Mutating a minibinder against an anti-sigma regulatory factor

The target is the anti-sigma regulatory factor (Ser/Thr protein kinase) from Streptosporangium saharense.

Target sequence: MAELAFCLPDLPDVRDFAEAHAVQGGMTRERLADFLVAVNEVATNAVTHGHPTAKAVMRIWCVGRTLVVEVHDEGHWDPETPPGETPPAPFATSGMGLWVARMVSSDIRFETGAAGTFITMFFKV

Starting binder: MTKKEKELYKALNKHIANMLKDYPSIDKEELKKIREDAKKDPSLKHFYKLIEVQKKAVLKDIDKRN

Modelled complex:
Amino acid sequence: MAELAFCLPDLPDVRDFAEAHAVQGGMTRERLADFLVAVNEVATNAVTHGHPTAKAVMRIWCVGRTLVVEVHDEGHWDPETPPGETPPAPFATSGMGLWVARMVSSDIRFETGAAGTFITMFFKV
Amino acid sequence: MTKKEKELYKALNKHIANMLKDYPSIDKEELKKIREDAKKDPSLKHFYKLIEVQKKAVLKDIDKRN
């Protein structure tokens, strides 16, 4: 497992970190394009739709021939704002970025709660 | 345009703006063409075209580093 903490100005470093681990895991060139498009959209979401100064953490590991990427942000919710039970699809206020991530990943999962929001993506290598 | 079509076109333009910020090797002429086609016929099919442009830009950026 590899881990990187990041905020908005670090997004180029996040993309480089993710690319390096996907290549190390043996991901094909075609799949790498899908992977990096998805990583960009999810990482950007984590640092633009959460708390303005919040850090996010990306974690990457392999299970067999599947690369798993988890992005965690500690987003701040207004206590008067009801929490959603599921992520909105396509996250209408974001201009379709997370919908794009869903279209190019093998699977994507969203969880939200007291510890923030976790987005987990699965890619075949 | 219908209300839904206006929303799709607005979402498409926002996504293009983000692509221009995020991808140094993005094909700006292709984005312009996709935007023009979407203005005439707003639909989700144009987002699939944008994804292909995103993927090509990613690959071009990778090739520059190697």

All structures and binding effects described here are computed predictions, not measurements.

Trial 1 applies D22S+Y23L+V58Q to the starting binder, our first template. Binder Asp22 and Tyr23 hydrogen-bond to target Asn40, while binder Val58 rests against target Ala33 and Leu36. With these mutations, the binder is predicted to bind far less strongly. No reliable bound arrangement emerges. Removing two hydrogen-bonding groups and putting an amide on a nonpolar patch could each hurt, but simultaneous mutations cannot be judged separately.

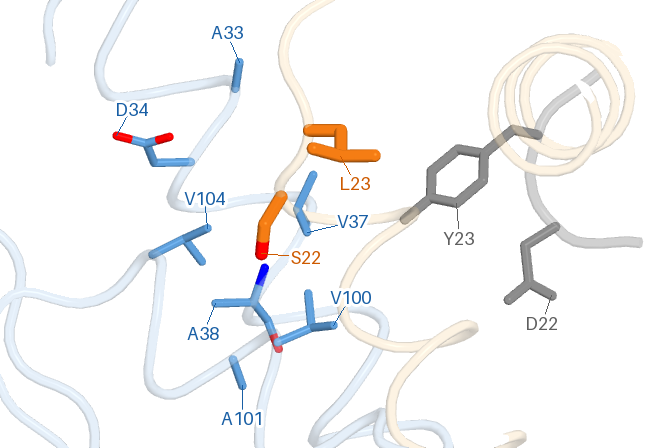
D22S+Y23L, overlaid on the template's pose near target Asp34, Val37 and Val100, with old side chains gray, new ones orange and target residues blue. These views use one predicted model apiece and draw its polar contacts as dashes; some don't hold up in repeat predictions, and the text doesn't count them.

Trial 2 makes K14R+K55Y. Binder Lys14 only grazes target Gly95, whereas Lys55 lies against target Ala33 and forms a salt bridge with Asp34. The predicted effect on affinity is strongly detrimental, and the binder's placement becomes uncertain. Tyrosine cannot supply lysine's positive charge, so losing the salt bridge is a plausible cause.

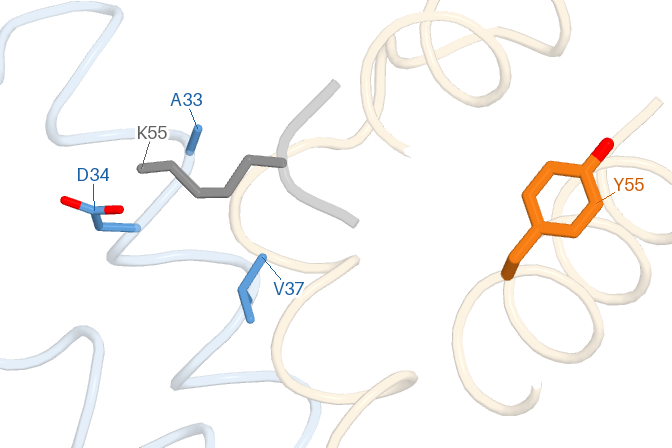
K55Y, overlaid on the template's pose beside target Ala33, Asp34 and Val37.

Trial 3 introduces A11L+R65K. Binder Ala11 scarcely reaches target Met96, and binder Arg65 pairs with target Glu19. The modelled outcome for target engagement is an improvement, making this the template. Binder Leu11 now packs against Met96, and Lys65 bridges to both target Asp16 and Glu19, although binder Tyr48 loses target Met103. Either added nonpolar burial or the extra charge pairing could account for the gain.

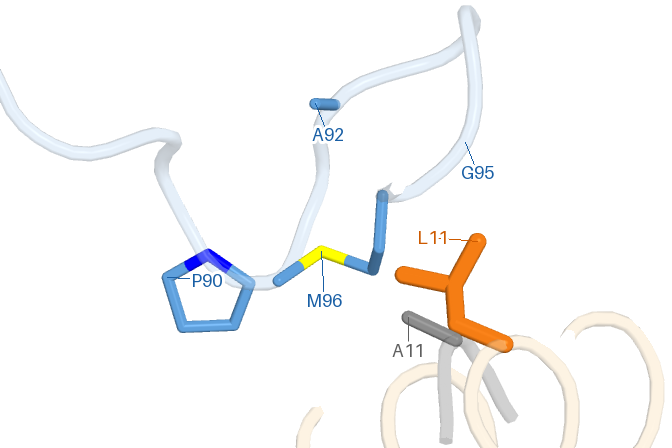
A11L beside target Pro90, Ala92, Gly95 and Met96.

Trial 4 tests K4E+D22Y. Binder Lys4 leans on target Phe91, and binder Asp22 hydrogen-bonds to target Asn40. Against the template, predicted binding is worse. Glu4 finds no stable partner, while Tyr22 packs against target Thr44. Binder His15 also gains target Met96, and binder Tyr23 gains contacts with target Asn40 and Glu41. The lost Phe91 contact and Asp22 hydrogen bond may outweigh these additions.

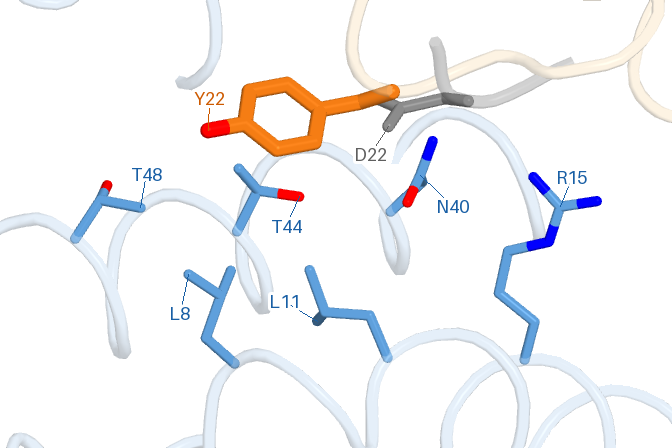
D22Y among target Leu11, Arg15, Asn40 and Thr44.

Trial 5 combines D22N+Y48P+Q54M. Binder Asp22 bonds to target Asn40, Tyr48 lies on target Trp99, and Gln54 touches target Val37 while hydrogen-bonding to Glu41. So mutated, the binder is expected to bind much less strongly. Asn22 only brushes the target, Pro48 has no lasting contact, and Met54 trades the hydrogen bond for packing on target Val100. Proline may also distort the binder's third helix, since it lacks a backbone NH.

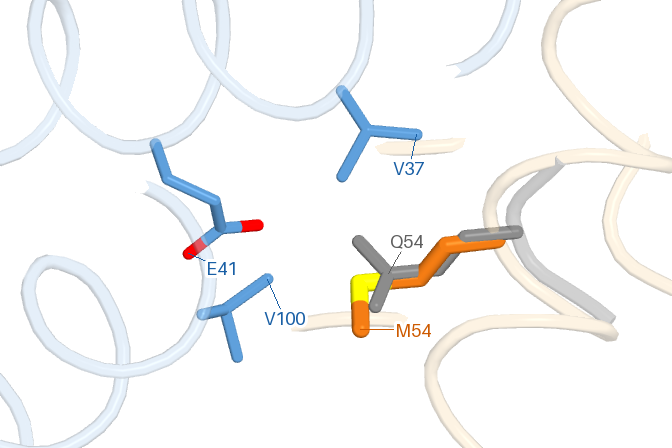
Q54M beside target Val37, Glu41 and Val100.

Trial 6 makes V58I+L59K. Binder Val58 contacts target Ala33 and Leu36, and binder Leu59 contacts target Arg29 and Ala33. The computed effect on affinity is severely detrimental, with no dependable docking. Isoleucine may crowd a close fit, and lysine may be repelled by Arg29.

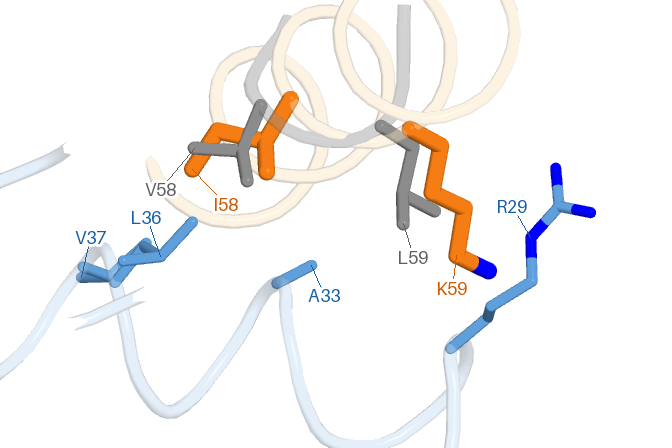
V58I+L59K facing target Arg29, Ala33, Leu36 and Val37.

Trial 7 introduces L11I+D63Y. Binder Leu11 sits against target Met96, and binder Asp63 forms a salt bridge with target Arg29. The predicted outcome for engagement is a large loss, leaving the complex poorly defined. Tyrosine removes the charge pair, while isoleucine branches closer to the backbone than leucine and may fit differently.

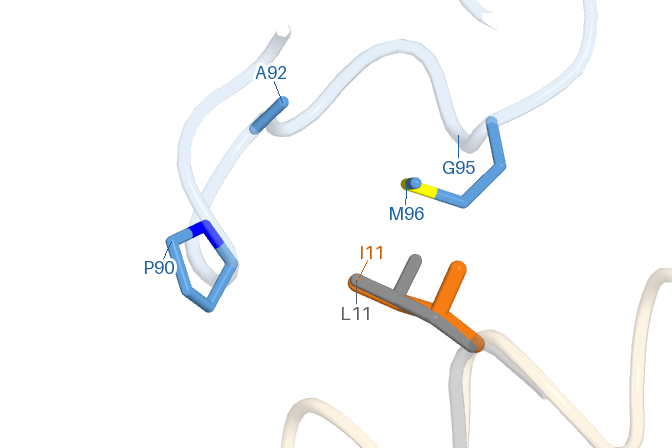
L11I, overlaid on the template's pose near target Pro90, Gly95 and Met96.

Trial 8 tests D22N+Y23R+F47M. Binder Asp22 and Tyr23 bond to target Asn40, and binder Phe47 rests on target Met96 and Trp99. Predicted binding is far worse than the template's. Met47 keeps both partners, but Asn22 merely grazes target Arg15, and binder Arg23 brings another positive charge close to it. Repulsion and lost hydrogen bonds are likely contributors.

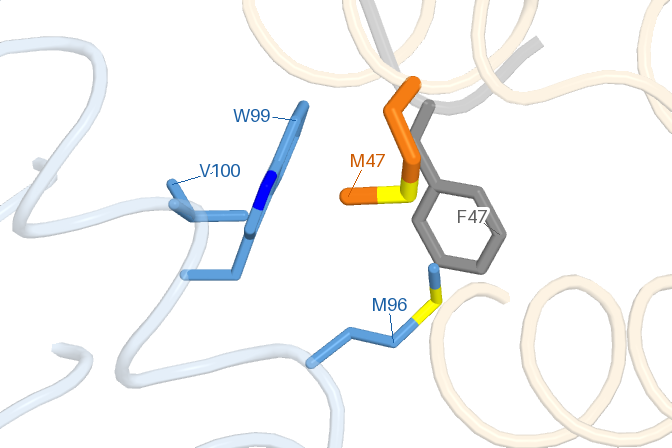
F47M beside target Met96, Trp99 and Val100.

Trial 9 applies L11W+L59Q. Binder Leu11 touches target Met96, and Leu59 lies against target Arg29 and Ala33. With this pair, the binder is predicted to hold the target far more weakly. It has no convincing bound position. Tryptophan may be too bulky, and glutamine, like the earlier lysine, makes position 59 more polar.

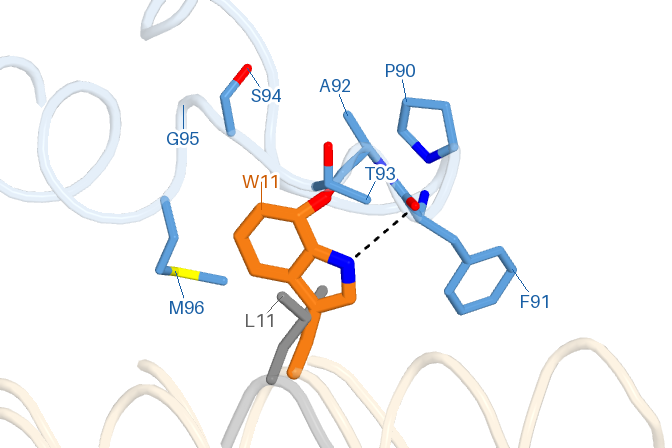
L11W near target Pro90, Phe91, Ala92 and Met96.

Trial 10 makes E7V+L8F. Binder Glu7 skims target Phe91, and binder Leu8 packs against target Pro90. The expected effect on affinity is detrimental. Val7 has no persistent contact, and Phe8 hardly reaches target Pro88. Greater hydrophobicity apparently does little unless the side chain's shape suits this target loop.

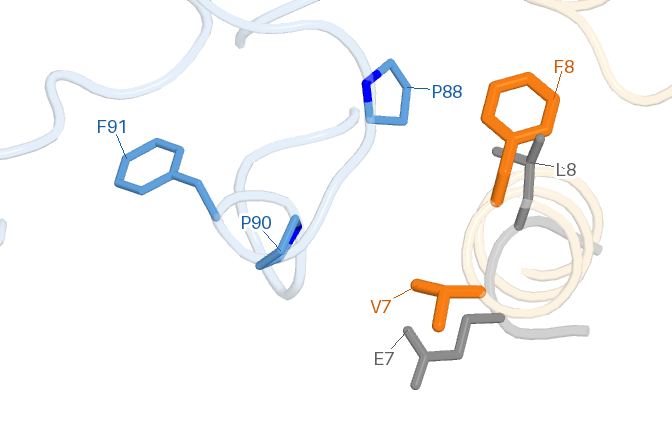
E7V+L8F near target Pro88, Pro90 and Phe91.

Trial 11 combines K4E+D22Y+L44P. Binder Lys4 touches target Phe91, Asp22 bonds to target Asn40, and Leu44 just brushes target Met96. The computed outcome for engagement is an improvement, and all three mutations enter the template. Binder Glu4, Glu7 and Leu8 now settle along the target loop from Ala89 to Phe91. Tyr22 packs against target Leu11 and Thr44, with backbone hydrogen bonds to target Arg15 and Asn40.

Only L44P separates this from trial 4, so it makes the difference in this background. Yet Pro44 only grazes target Pro88, which suggests an indirect effect, perhaps on how the binder's helices sit.

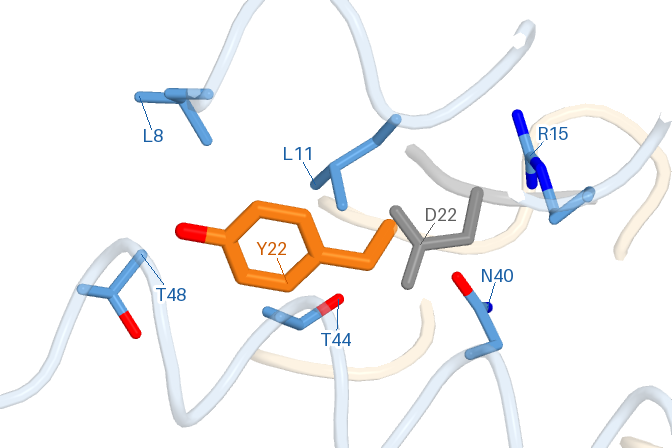
D22Y surrounded by target Leu11, Arg15, Asn40 and Thr44.

Trial 12 tests E7D+P24N. Binder Glu7 now lies on target Pro90 and Phe91, while binder Pro24 skims target Arg15. Modelled binding is worse than the template's. Asn24 remains marginal, and Asp7 loses the loop. Binder Leu11 and Ile62 also lose target Pro88 and Glu19, respectively. Aspartate keeps the charge but is one carbon shorter, suggesting that reach matters.

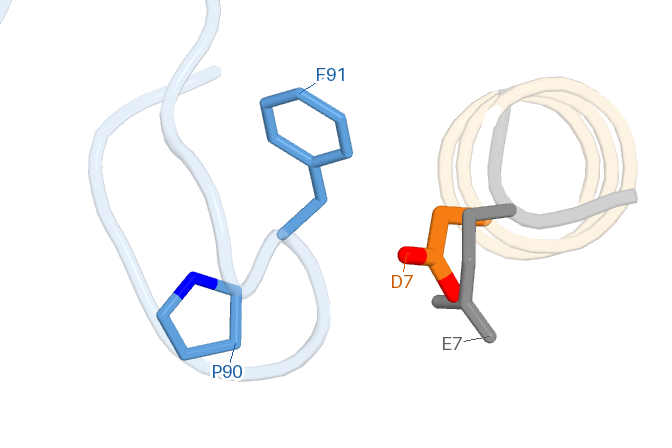
E7D near target Pro90 and Phe91.

Trial 13 introduces L8Y+H15F. Binder Leu8 touches target Ala89, and binder His15 touches target Met96. Given these mutations, the binder is predicted to bind much less strongly. Phe15 adds target Val100, but Tyr8 finds no steady partner, and binder Glu4 and Glu7 each lose a loop contact. As in trial 10, an aromatic ring at position 8 may fit poorly.

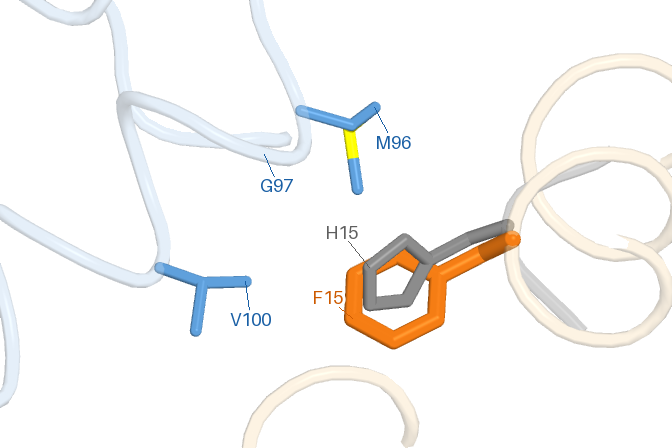
H15F beside target Met96, Gly97 and Val100.

Trial 14 makes E4D+E7K. Both binder glutamates contact target Pro90, and Glu7 also reaches Phe91. Essentially no effect on affinity is expected, and the template stays. Both replacements keep Pro90, though the Phe91 contact and binder Tyr22's bond to target Arg15 disappear. Tolerance of the charge reversal suggests that position 7 contributes mainly through its long side chain.

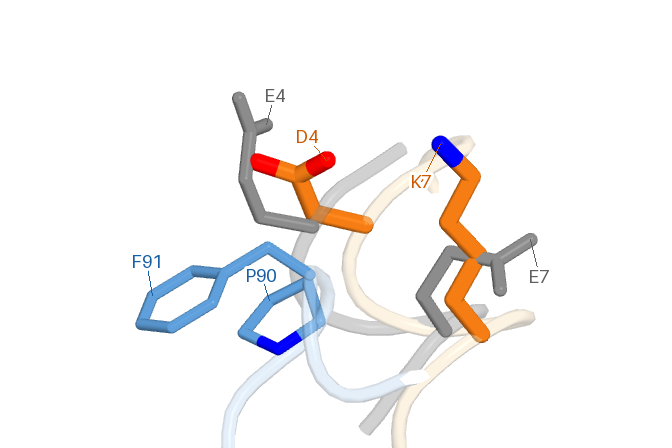
E4D+E7K beside target Pro90 and Phe91.

Trial 15 applies I51L+D63E. Binder Ile51 nestles against target Trp99, Val100 and Met103, and binder Asp63 pairs with target Arg29. The predicted outcome for engagement is a heavy loss. Glu63 preserves the salt bridge, but Leu51 exchanges its partners for target Val104, and binder Lys55 and Val58 lose target Ala33. The helix may have shifted: even chemically similar residues can differ enough in shape to disturb a close fit.

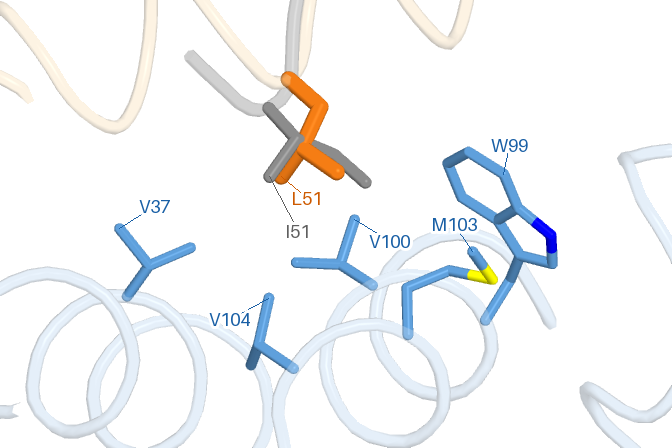
I51L among target Trp99, Val100, Met103 and Val104.

Trial 16 combines E7T+L8E+Q54M. Binder Glu7 and Leu8 line the target's Ala89 to Phe91 loop, while Gln54 touches target Val37 and bonds to Glu41. Computed binding falls far below the template's. Thr7 loses contact, Glu8 lies against target Pro90, and Met54 packs on target Val37, Glu41 and Val100 without the hydrogen bond. As in trial 5, added packing may not repay that bond, though the other mutations cloud the comparison.

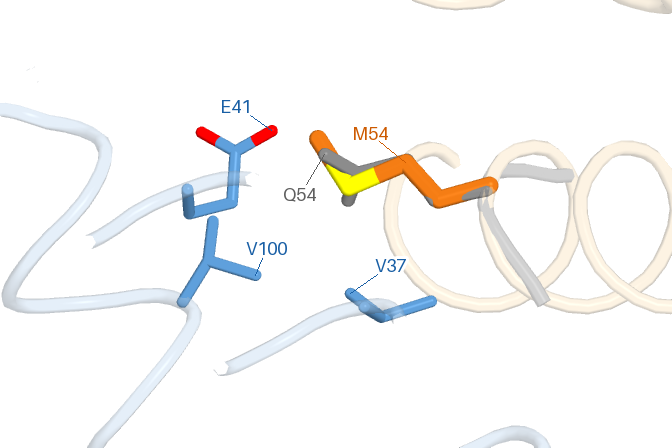
Q54M facing target Val37, Glu41 and Val100.

Trial 17 tests I62V+N66Q. Binder Ile62 contacts target Glu19, Leu32 and Leu36, while Asn66 has no regular partner. With these mutations, the binder is predicted to bind more strongly, and it becomes the template. Val62 gives up Leu36, Gln66 stays free, and binder Lys65 gains packing against Glu19, while Tyr22 loses its bond to target Arg15. The smaller valine may let the helix end settle, but the contacts do not clearly explain the gain.

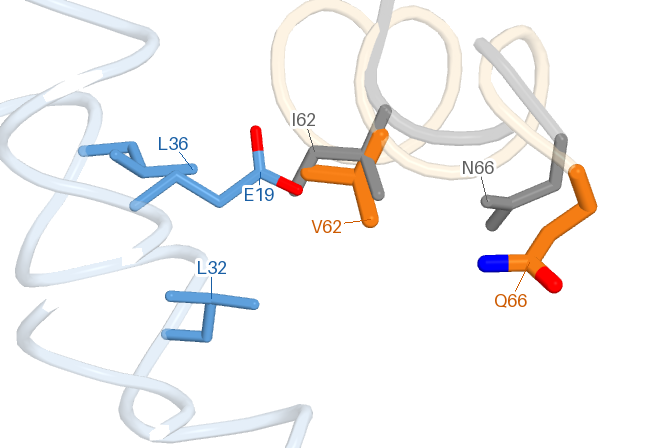
I62V+N66Q near target Glu19, Leu32 and Leu36.

Trial 18 makes E7A+P24I+K55L. Binder Glu7 rests on target Pro90 and Phe91, Pro24 brushes target Arg15, and Lys55 touches target Ala33 while pairing with Asp34. The predicted effect on affinity is strongly detrimental, and no trustworthy complex results. Shortening residue 7 and neutralizing residue 55 both echo earlier losses.

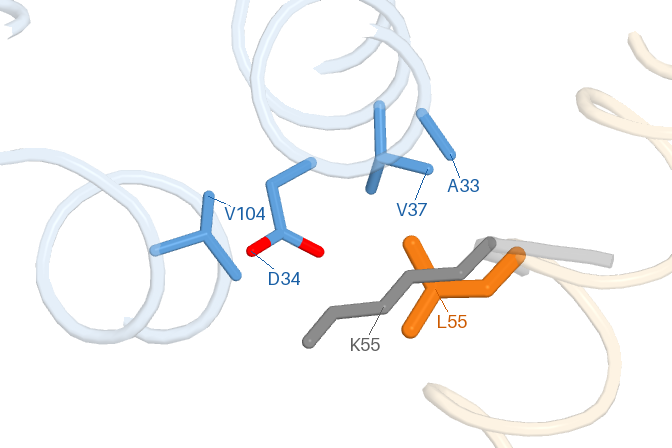
K55L beside target Ala33, Asp34, Val37 and Val104.

The best design comes from trial 17 and carries K4E+A11L+D22Y+L44P+I62V+R65K+N66Q. It is predicted to bind far better than the starting binder, with a confidently modelled interface.

Final binder: MTKEEKELYKLLNKHIANMLKYYPSIDKEELKKIREDAKKDPSPKHFYKLIEVQKKAVLKDVDKKQ

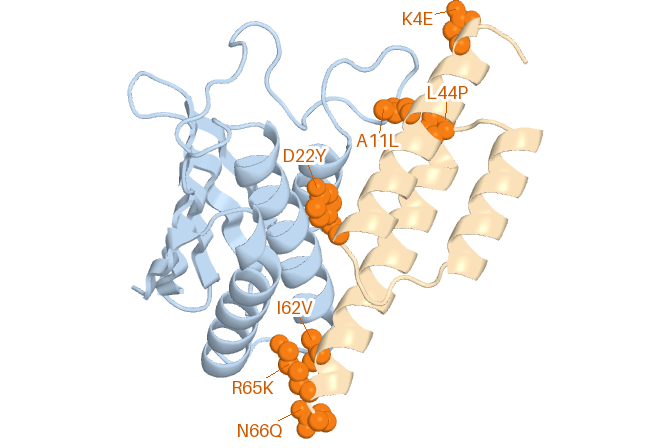
The final complex, with the target pale blue, the binder pale orange and side chains that differ from the start as orange spheres.

The predictions favor a closely fitted nonpolar core on the binder's third helix. Phe47, Tyr48 and Ile51 cover the target patch formed by Met96, Trp99, Val100 and Met103, while Val58, Leu59 and Val62 lie along the target helix bearing Leu32, Ala33 and Leu36. Around this core, they favor complementary polar groups: binder Lys55 for target Asp34, Asp63 for Arg29, Lys65 for Asp16 and Glu19, and Gln54 and Tyr23 for Glu41.

On the binder's first helix, the predictions favor a long side chain at 7 and leucines at 8 and 11, facing the target's Pro88 to Phe91 loop and Met96. Binder Tyr22, against target Leu11 and Thr44, is favored together with Glu4 only when Pro44 is also present.

They argue against short residues at binder position 7, aromatics at 8 or 11, proline at 48, reshaping Ile51, polar residues at 58 or 59, arginine at 23 near target Arg15, and removing the salt bridges. These mutations were all tried in combination, so each warning remains an inference.